A glutamate at the end of a helix was the most distinctive residue of the site on the target, an ACB domain-containing protein from Flavobacteriia. It lay between a run of mostly hydrophobic side chains and a short loop, while other helices added aromatic and basic residues to the site. The binder was a nanobody, varied by one swap per step, and each variant was compared with the best design so far. All structures and effects on binding described here came from computation, and none was measured in an experiment.

Target sequence: MSDDSLLKERFNKAVKLALEMDTLPPDIMLEFYAYYKQATKGDDFSFNANQEQDLRSSFKYNAWMQLRGISPKKAQKEYIKLVEKYTNQKIS

Starting nanobody: EVQLVESGGGLVQPGGSLRLSCAASGFLDIGYYSIGWVRRAPGKGEELVARIRSFFGLTSYADSVKGRFTISADISKNTAYLQMNSLRVEDTAVYYCAKLNLGGSGSGTRFLYWGQGTLVTVSS

This is the structural model for those sequences.
């Protein structure tokens, strides 16, 4: 199995755990959001008026923008680390 | 003190569509929690058909409904939605909106909040 296929599989497992885990403090939830967006969209920062109808949307956009320049693959690895940290699980 | 109210059920023919709504009240902010749609059909157990975690931008679906059902949320209205397309007779069930508490074990559902349910009947 290629290293890219293993990373994608681990990332998909991390996403499933993030759906299933308990609620976290808002600042940590922003980290999860930001790394997920960087992992799936990279630097494709598009401003959406629908995302401005909630103050949390502004914080989410700003948190994602702070990751500018991080490659999607690196963001996937960081997302996996975040999920492992806050679920106390190892994703192999 | 926290309530989830489902609506939008009804009678529909196979191939038809319905949109279910789940309005949250009280102190429940659906933007921070995992919200799901669970259905119960006669003679069957409970099936989690869709879930959304809006803050994380994540959704998931049961294999039985993938490609036909779409879960979404309008945070400003504190309401989740289930768009059901290409309905089949086997989709007939009472549909419940629930806050899913998945505890550390992943096996228990302790403080799970349920609405009263909305009946969907798919029949010729």
């Amino acid at each position: 199995m290629s290293d890219d296929s293993l990373l994608k599989e681990r990332f998909n497992k991390a996403v499933k755990l993030a759906l299933e885990m308990d609620t976290l403090p808002p600042d940590i939830m922003l980290e999860f959001y930001a790394y997920y967006k960087q992992a799936t969209k990279g630097d494709d920062f598009s401003f959406n008026a629908n995302q401005e109808q909630d103050l949390r949307s502004s914080f989410k956009y700003n948190a994602w923008m702070q990751l500018r320049g991080i490659s999607p693959k690196k963001a996937q690895k960081e997302y996996i680390k975040l999920v492992e940290k806050y679920t106390n699980q190892k994703i192999s | 003190e926290v309530q989830l109210v489902e609506s939008g059920g009804g009678l529909v023919q196979p191939g038809g569509s319905l949109r279910l709504s789940c309005a949250a009240s009280g102190f429940l902010d659906i933007g921070y929690y995992s919200i799901g749609w669970v259905r119960r059909a006669p003679g069957k157990g409970e099936e989690l058909v869709a879930r959304i975690r809006s803050f994380f931008g994540l959704t998931s679906y049961a294999d039985s409904v993938k490609g036909r059902f779409t879960i979404s949320a309008d945070i400003s209205k504190n309401t989740a939605y289930l768009q059901m397309n290409s309905l089949r007779v086997e989709d007939t069930a009472v549909y419940y909106c629930a806050k899913l508490n998945l505890g550390g074990s992943g096996s228990g559902t302790r403080f799970l909040y349920w609405g009263q349910g909305t009946l969907v009947t798919v029949s010729s």

Residues are numbered sequentially along each chain, not by an antibody scheme. The starting design could not be placed reliably on the target.

## Step 1: R51Y

R51Y, in the binder's CDR2, was predicted to impair binding. It exchanged a long, flexible, positively charged side chain for a neutral aromatic ring. Neither version settled into a dependable position on the target, so the loss could not be traced to a contact. The binder kept R51.

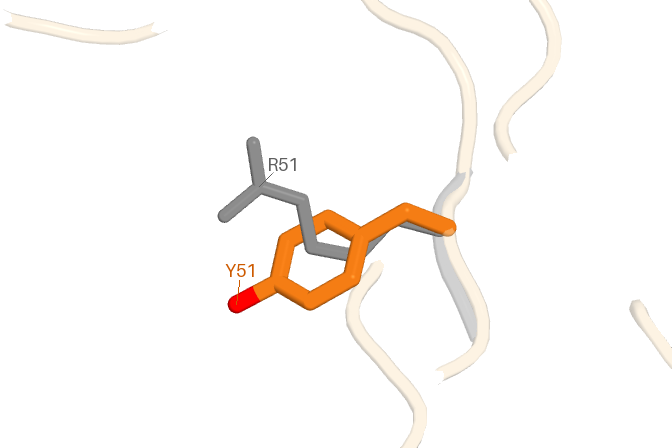
R51Y, with the old binder laid onto the new pose, the old side chain in gray and the new one in orange; target residues, blue in close-ups, were too distant to be drawn here. Each close-up shows one of several predicted models, with close polar atoms joined by dashes; a bond that most other predictions lack is treated as absent in the text.

## Step 2: R53H

R53H, also in CDR2, left predicted binding about the same. Histidine is shorter than arginine and mostly uncharged, though it can still donate a hydrogen bond. With the placement of both designs uncertain, it was unclear whether it took over any role of the arginine. The swap was not carried forward.

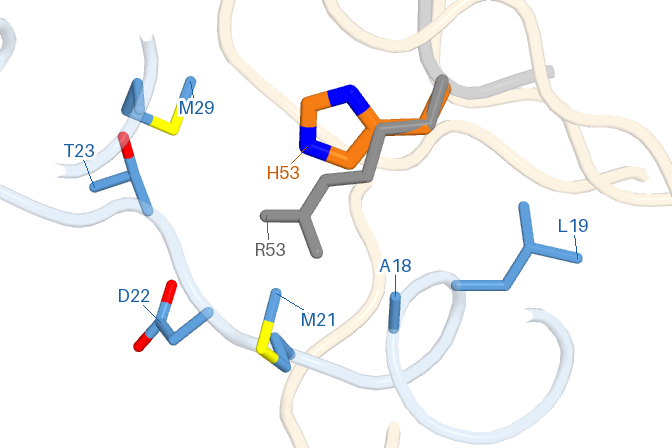
R53H, shown with target residues A18, L19, M21, D22, T23 and M29.

## Step 3: L58R

The CDR2 variant L58R was expected to be a weaker binder than the start. A compact hydrophobic side chain gave way to a long cationic one, which is costly to bury without a partner. No trustworthy complex was available to show whether that happened here, and L58 stayed.

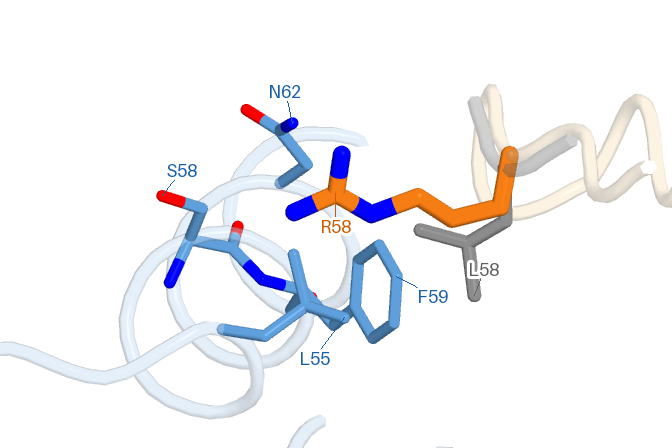
L58R, with the old binder laid onto the new pose and target residues L55, S58, F59 and N62 drawn.

## Step 4: L58E

L58E put a negative charge at the same binder position and was predicted to impair binding. The contacts were again uncertain. Since charges of both signs fared worse than leucine, the likely problem was the loss of hydrophobic character. The start remained the best design so far.

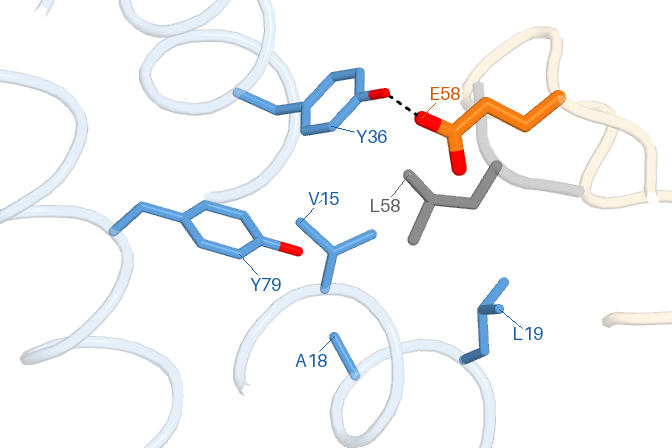
L58E, shown with target residues V15, A18, L19, Y36 and Y79.

## Step 5: Y33S

With Y33S in CDR1, the nanobody was expected to bind more weakly. Serine kept a hydroxyl group but drew it close to the backbone and gave up the ring. Neither design had a well-defined binding mode that could explain the result, and the swap was dropped.

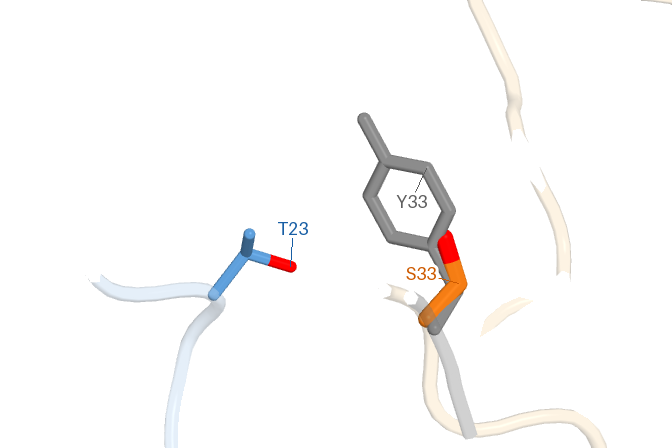
The binder's Y33S swap, shown with target residue T23.

## Step 6: R53S

R53S was predicted to impair binding. Histidine had been tolerated at this CDR2 position, so serine may simply have been too short, with charge mattering less than size. That reading rested on chemistry alone, because neither design could be docked with confidence. R53 was retained.

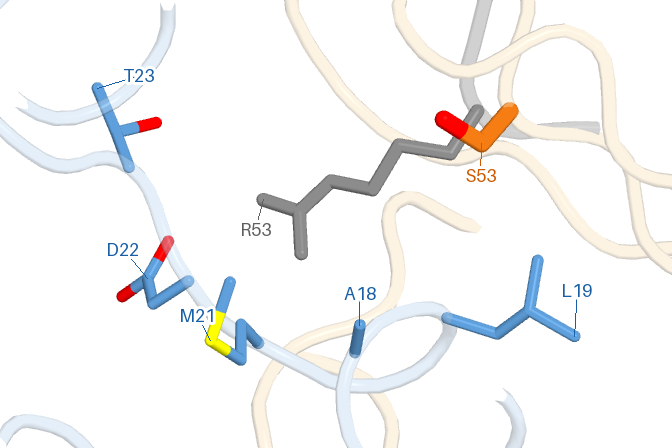
R53S, shown with target residues A18, L19, M21, D22 and T23.

## Step 7: N101S

N101S, in CDR3, was predicted to improve binding. Where the asparagine version had no reliable placement, this variant took up a defined position, with S101 hydrogen bonded to D22 in the target's loop. The shorter polar side chain may have let CDR3 sit against the loop while offering its hydroxyl to the carboxylate. This became the best design so far, and S101 was carried forward.

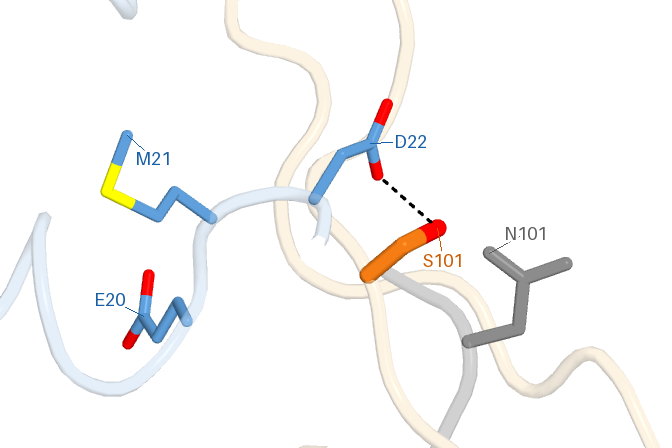
N101S, shown with target residues E20, M21 and D22.

## Step 8: L58Y

L58Y was expected to give a far weaker binder. In the best design so far, L58 rested against the target's V15, L19 and Y36, a largely hydrophobic patch. With tyrosine there, the complex was no longer well defined. The patch probably suited a branched aliphatic side chain better than a longer, rigid ring with a polar tip, and its nonpolar character would also account for the earlier results with arginine and glutamate. Leucine stayed.

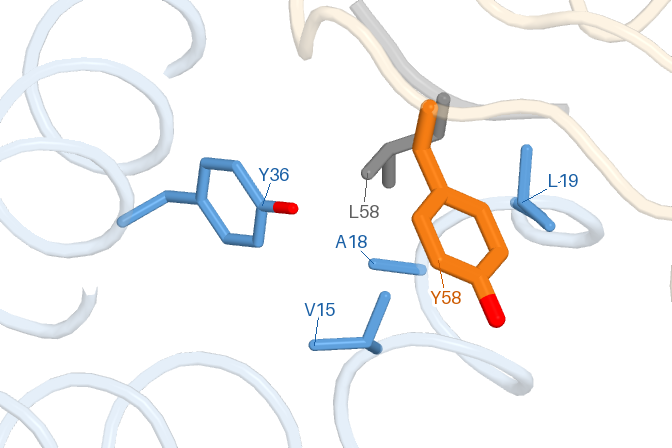
L58Y, shown with target residues V15, A18, L19 and Y36.

## Step 9: F55E

F55E, in CDR2, was predicted to impair binding severely. The binder's F55 had lain against the target's M29, L30, R56 and K60, with a hydrogen bond from its backbone to K60, whereas the variant could not be placed reliably. A glutamate might look like a good match for two basic residues, but arginine and lysine also have long hydrocarbon stems. Together with the methionine and leucine, these probably formed a surface better covered by a ring. F55 was kept.

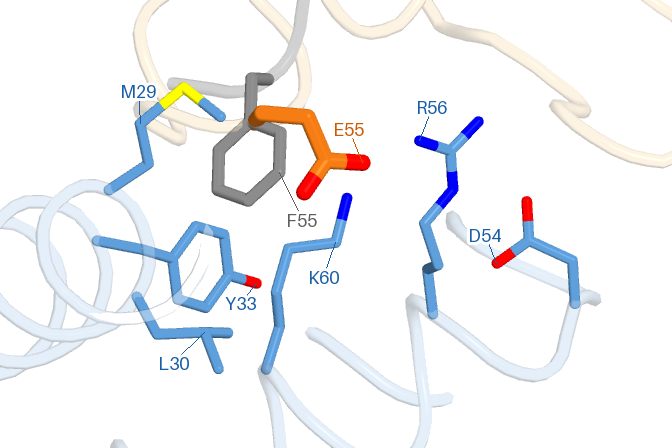
F55E, shown with target residues M29, L30, Y33, D54, R56 and K60.

## Step 10: L58W

A much weaker binder was expected from L58W. Leucine's fit against the target's V15, L19 and Y36 gave way to an uncertain binding mode. Tryptophan is largely hydrophobic, so its failure suggested that size and shape mattered here as well as polarity. Leucine, which had outperformed both charged and aromatic replacements, remained in place.

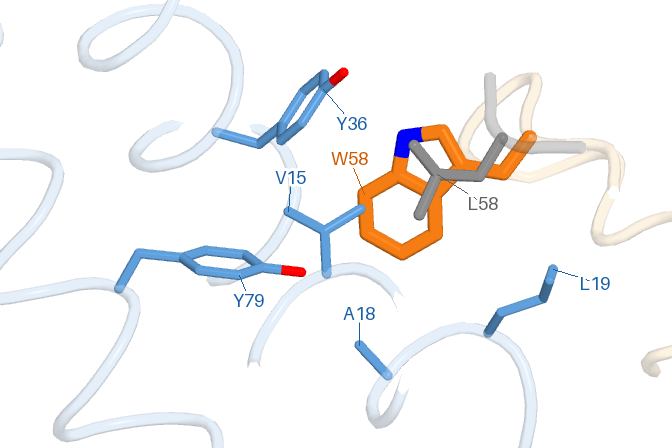
L58W, shown with target residues V15, A18, L19, Y36 and Y79.

## Step 11: G57E

G57E, in CDR2, was expected to make a stronger binder. The glycine had made no lasting contact with the target. The glutamate lay against the target's Y33, hydrogen bonded to it and formed a salt bridge with the target's K37. The gain plausibly came from reaching polar partners without sacrificing any existing side-chain packing, unlike the glutamates tried at binder positions 55 and 58. E57 joined S101 in the best design so far.

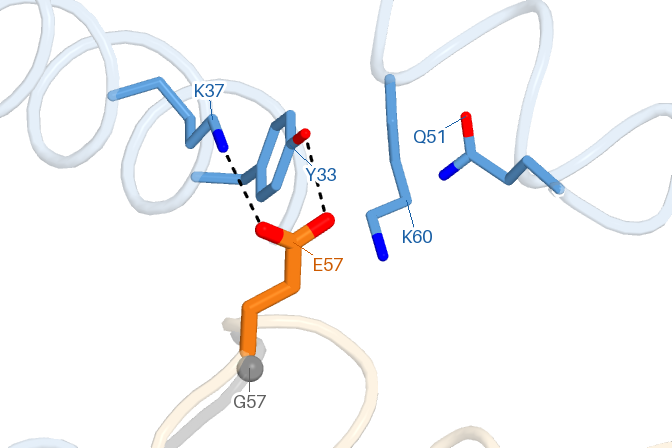
G57E, shown with target residues Y33, K37, Q51 and K60.

## Step 12: F56Y

Predicted binding was essentially unchanged by F56Y in CDR2. The phenylalanine had nestled against the target's A18, M29 and F32, and tyrosine kept those contacts while also touching the target's Y33. The ring common to both residues seemed to do the work, with no clear benefit from the hydroxyl. The binder kept F56.

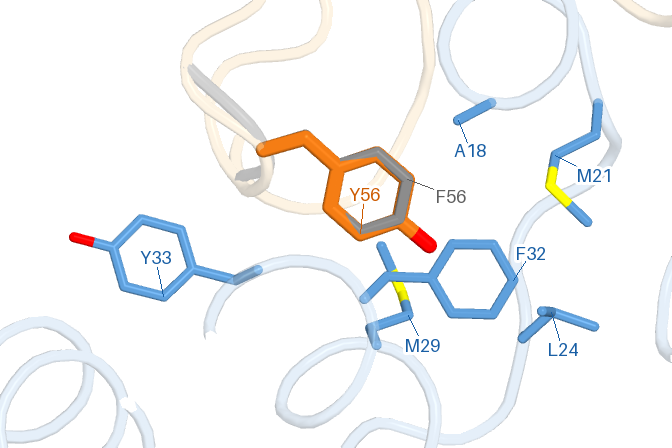
F56Y, shown with target residues A18, M21, L24, M29, F32 and Y33.

## Step 13: F55E with E57 present

F55E, now made in the design carrying E57, was predicted to impair binding greatly. Here the binder's F55 had contacted the target's Y33 as well as M29, L30, R56 and K60, and its backbone still bonded to K60. Without the ring, the nanobody again lost its defined position. The nearby salt bridge apparently could not make up for that packing, and the swap was rejected.

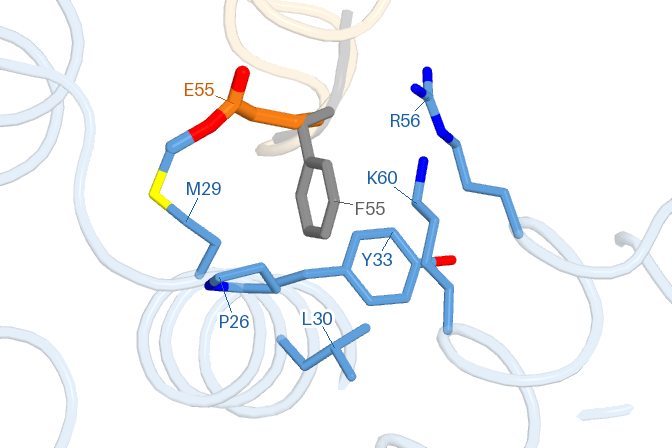
F55E, shown with target residues P26, M29, L30, Y33, R56 and K60.

## Step 14: E57H

The E57H variant was expected to be a weaker binder. Histidine gave up the glutamate's interactions with the target's Y33 and K37, instead touching Q51 and hydrogen bonding to E52. Other contacts shifted too. The binder's R53 now met the target's L19, its F56 met M21, and the backbone of its A73 bonded to the target's Q53, while its F55 lost contact with the target's R56. The new interactions seemed to be worth less than the salt bridge, hydrogen bond and packing they replaced, so E57 stayed.

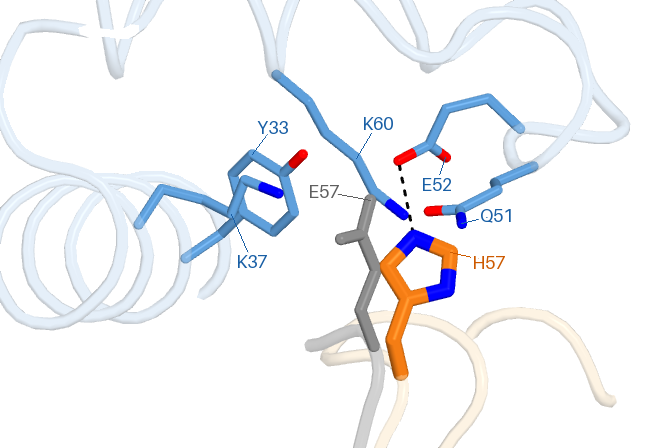
E57H, shown with target residues Y33, K37, Q51, E52 and K60.

## Step 15: Y33D

Y33D, in the binder's CDR1, was predicted to improve binding by a large margin. The tyrosine had leaned on T23 in the target's loop, and the aspartate formed a hydrogen bond with that threonine instead. Removing the ring was unlikely to be the whole reason, since serine had done worse than tyrosine, albeit in the starting design. A carboxylate may have been the better partner for the threonine, although this contact alone did not clearly explain the size of the gain. D33 was carried forward with E57 and S101.

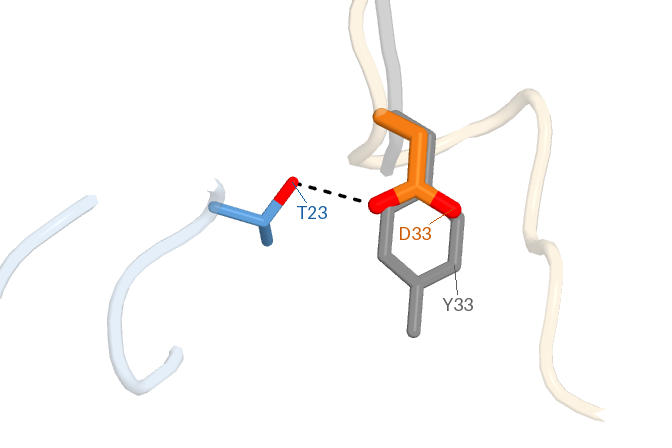
The binder's Y33D swap, shown with target residue T23.

## Step 16: F56Y with D33 present

Repeated in the design carrying D33, F56Y made no appreciable difference to predicted binding. Both rings sat against the target's A18, M29, F32 and Y33. Elsewhere, the binder's E57 gained a salt bridge with the target's K60, and its L102 lost contact with the target's T87. These shifts may have been minor or may have offset each other. F56 was retained.

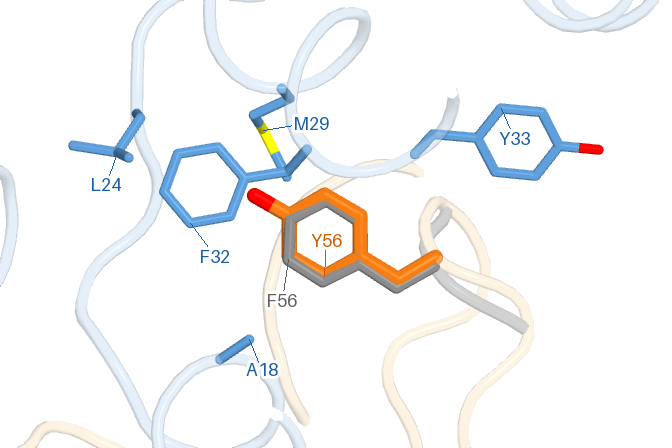
F56Y, shown with target residues A18, L24, M29, F32 and Y33.

## Step 17: Y32V

The CDR1 variant Y32V was expected to bind about as well as the best design so far. Tyrosine had touched the target's P26, M29 and R56. The smaller valine kept R56, lost the other two and picked up T23, which suggested that this position did not depend on an aromatic ring. The swap was not adopted.

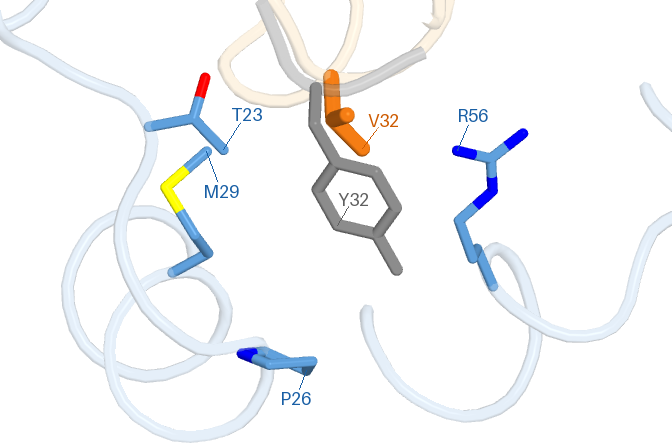
Y32V, shown with target residues T23, P26, M29 and R56.

## The overall best design

The best design of the series combined Y33D, G57E and N101S. It was expected to be a far stronger binder than the start, and its interface was modelled with confidence.

Final sequence: EVQLVESGGGLVQPGGSLRLSCAASGFLDIGYDSIGWVRRAPGKGEELVARIRSFFELTSYADSVKGRFTISADISKNTAYLQMNSLRVEDTAVYYCAKLSLGGSGSGTRFLYWGQGTLVTVSS

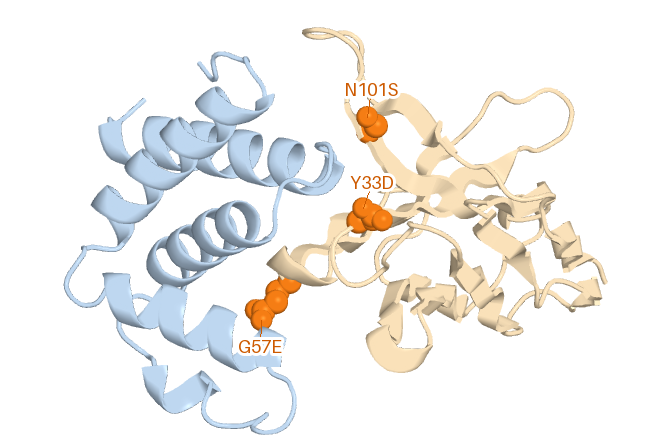
The whole final complex, with the target in pale blue, the binder in pale orange and the side chains changed by Y33D, G57E and N101S as orange spheres.

## What the target wanted from a binder

The predictions favored a hydrophobic center in CDR2. This meant a ring at binder position 55 against the target's M29, L30, Y33, R56 and K60, phenylalanine or tyrosine at 56 against A18, M29, F32 and Y33, and leucine at 58 against V15, L19 and Y36.

Around that center they favored well-matched polar side chains: glutamate at binder position 57 for the target's Y33 and K37, aspartate at 33 for T23, and serine at 101 for D22. In the final model, the target's helix-end glutamate, E20, formed a salt bridge with the binder's R51, a possible reason to keep that arginine. E20 also contacted the binder's L100, L102 and T109, which were never varied. The binder's R53 hydrogen bonded to the target's T23 and to the backbone of A18 and M21, though histidine had been tolerated there in the starting design. Binder position 32 accepted either tyrosine or valine.

The predictions argued against glutamate at binder position 55, charged or bulky aromatic residues at 58, histidine in place of E57, tyrosine at 51, and serine at 33 or 53. Overall, they favored an added acidic group where it met a polar partner and left the hydrophobic center intact.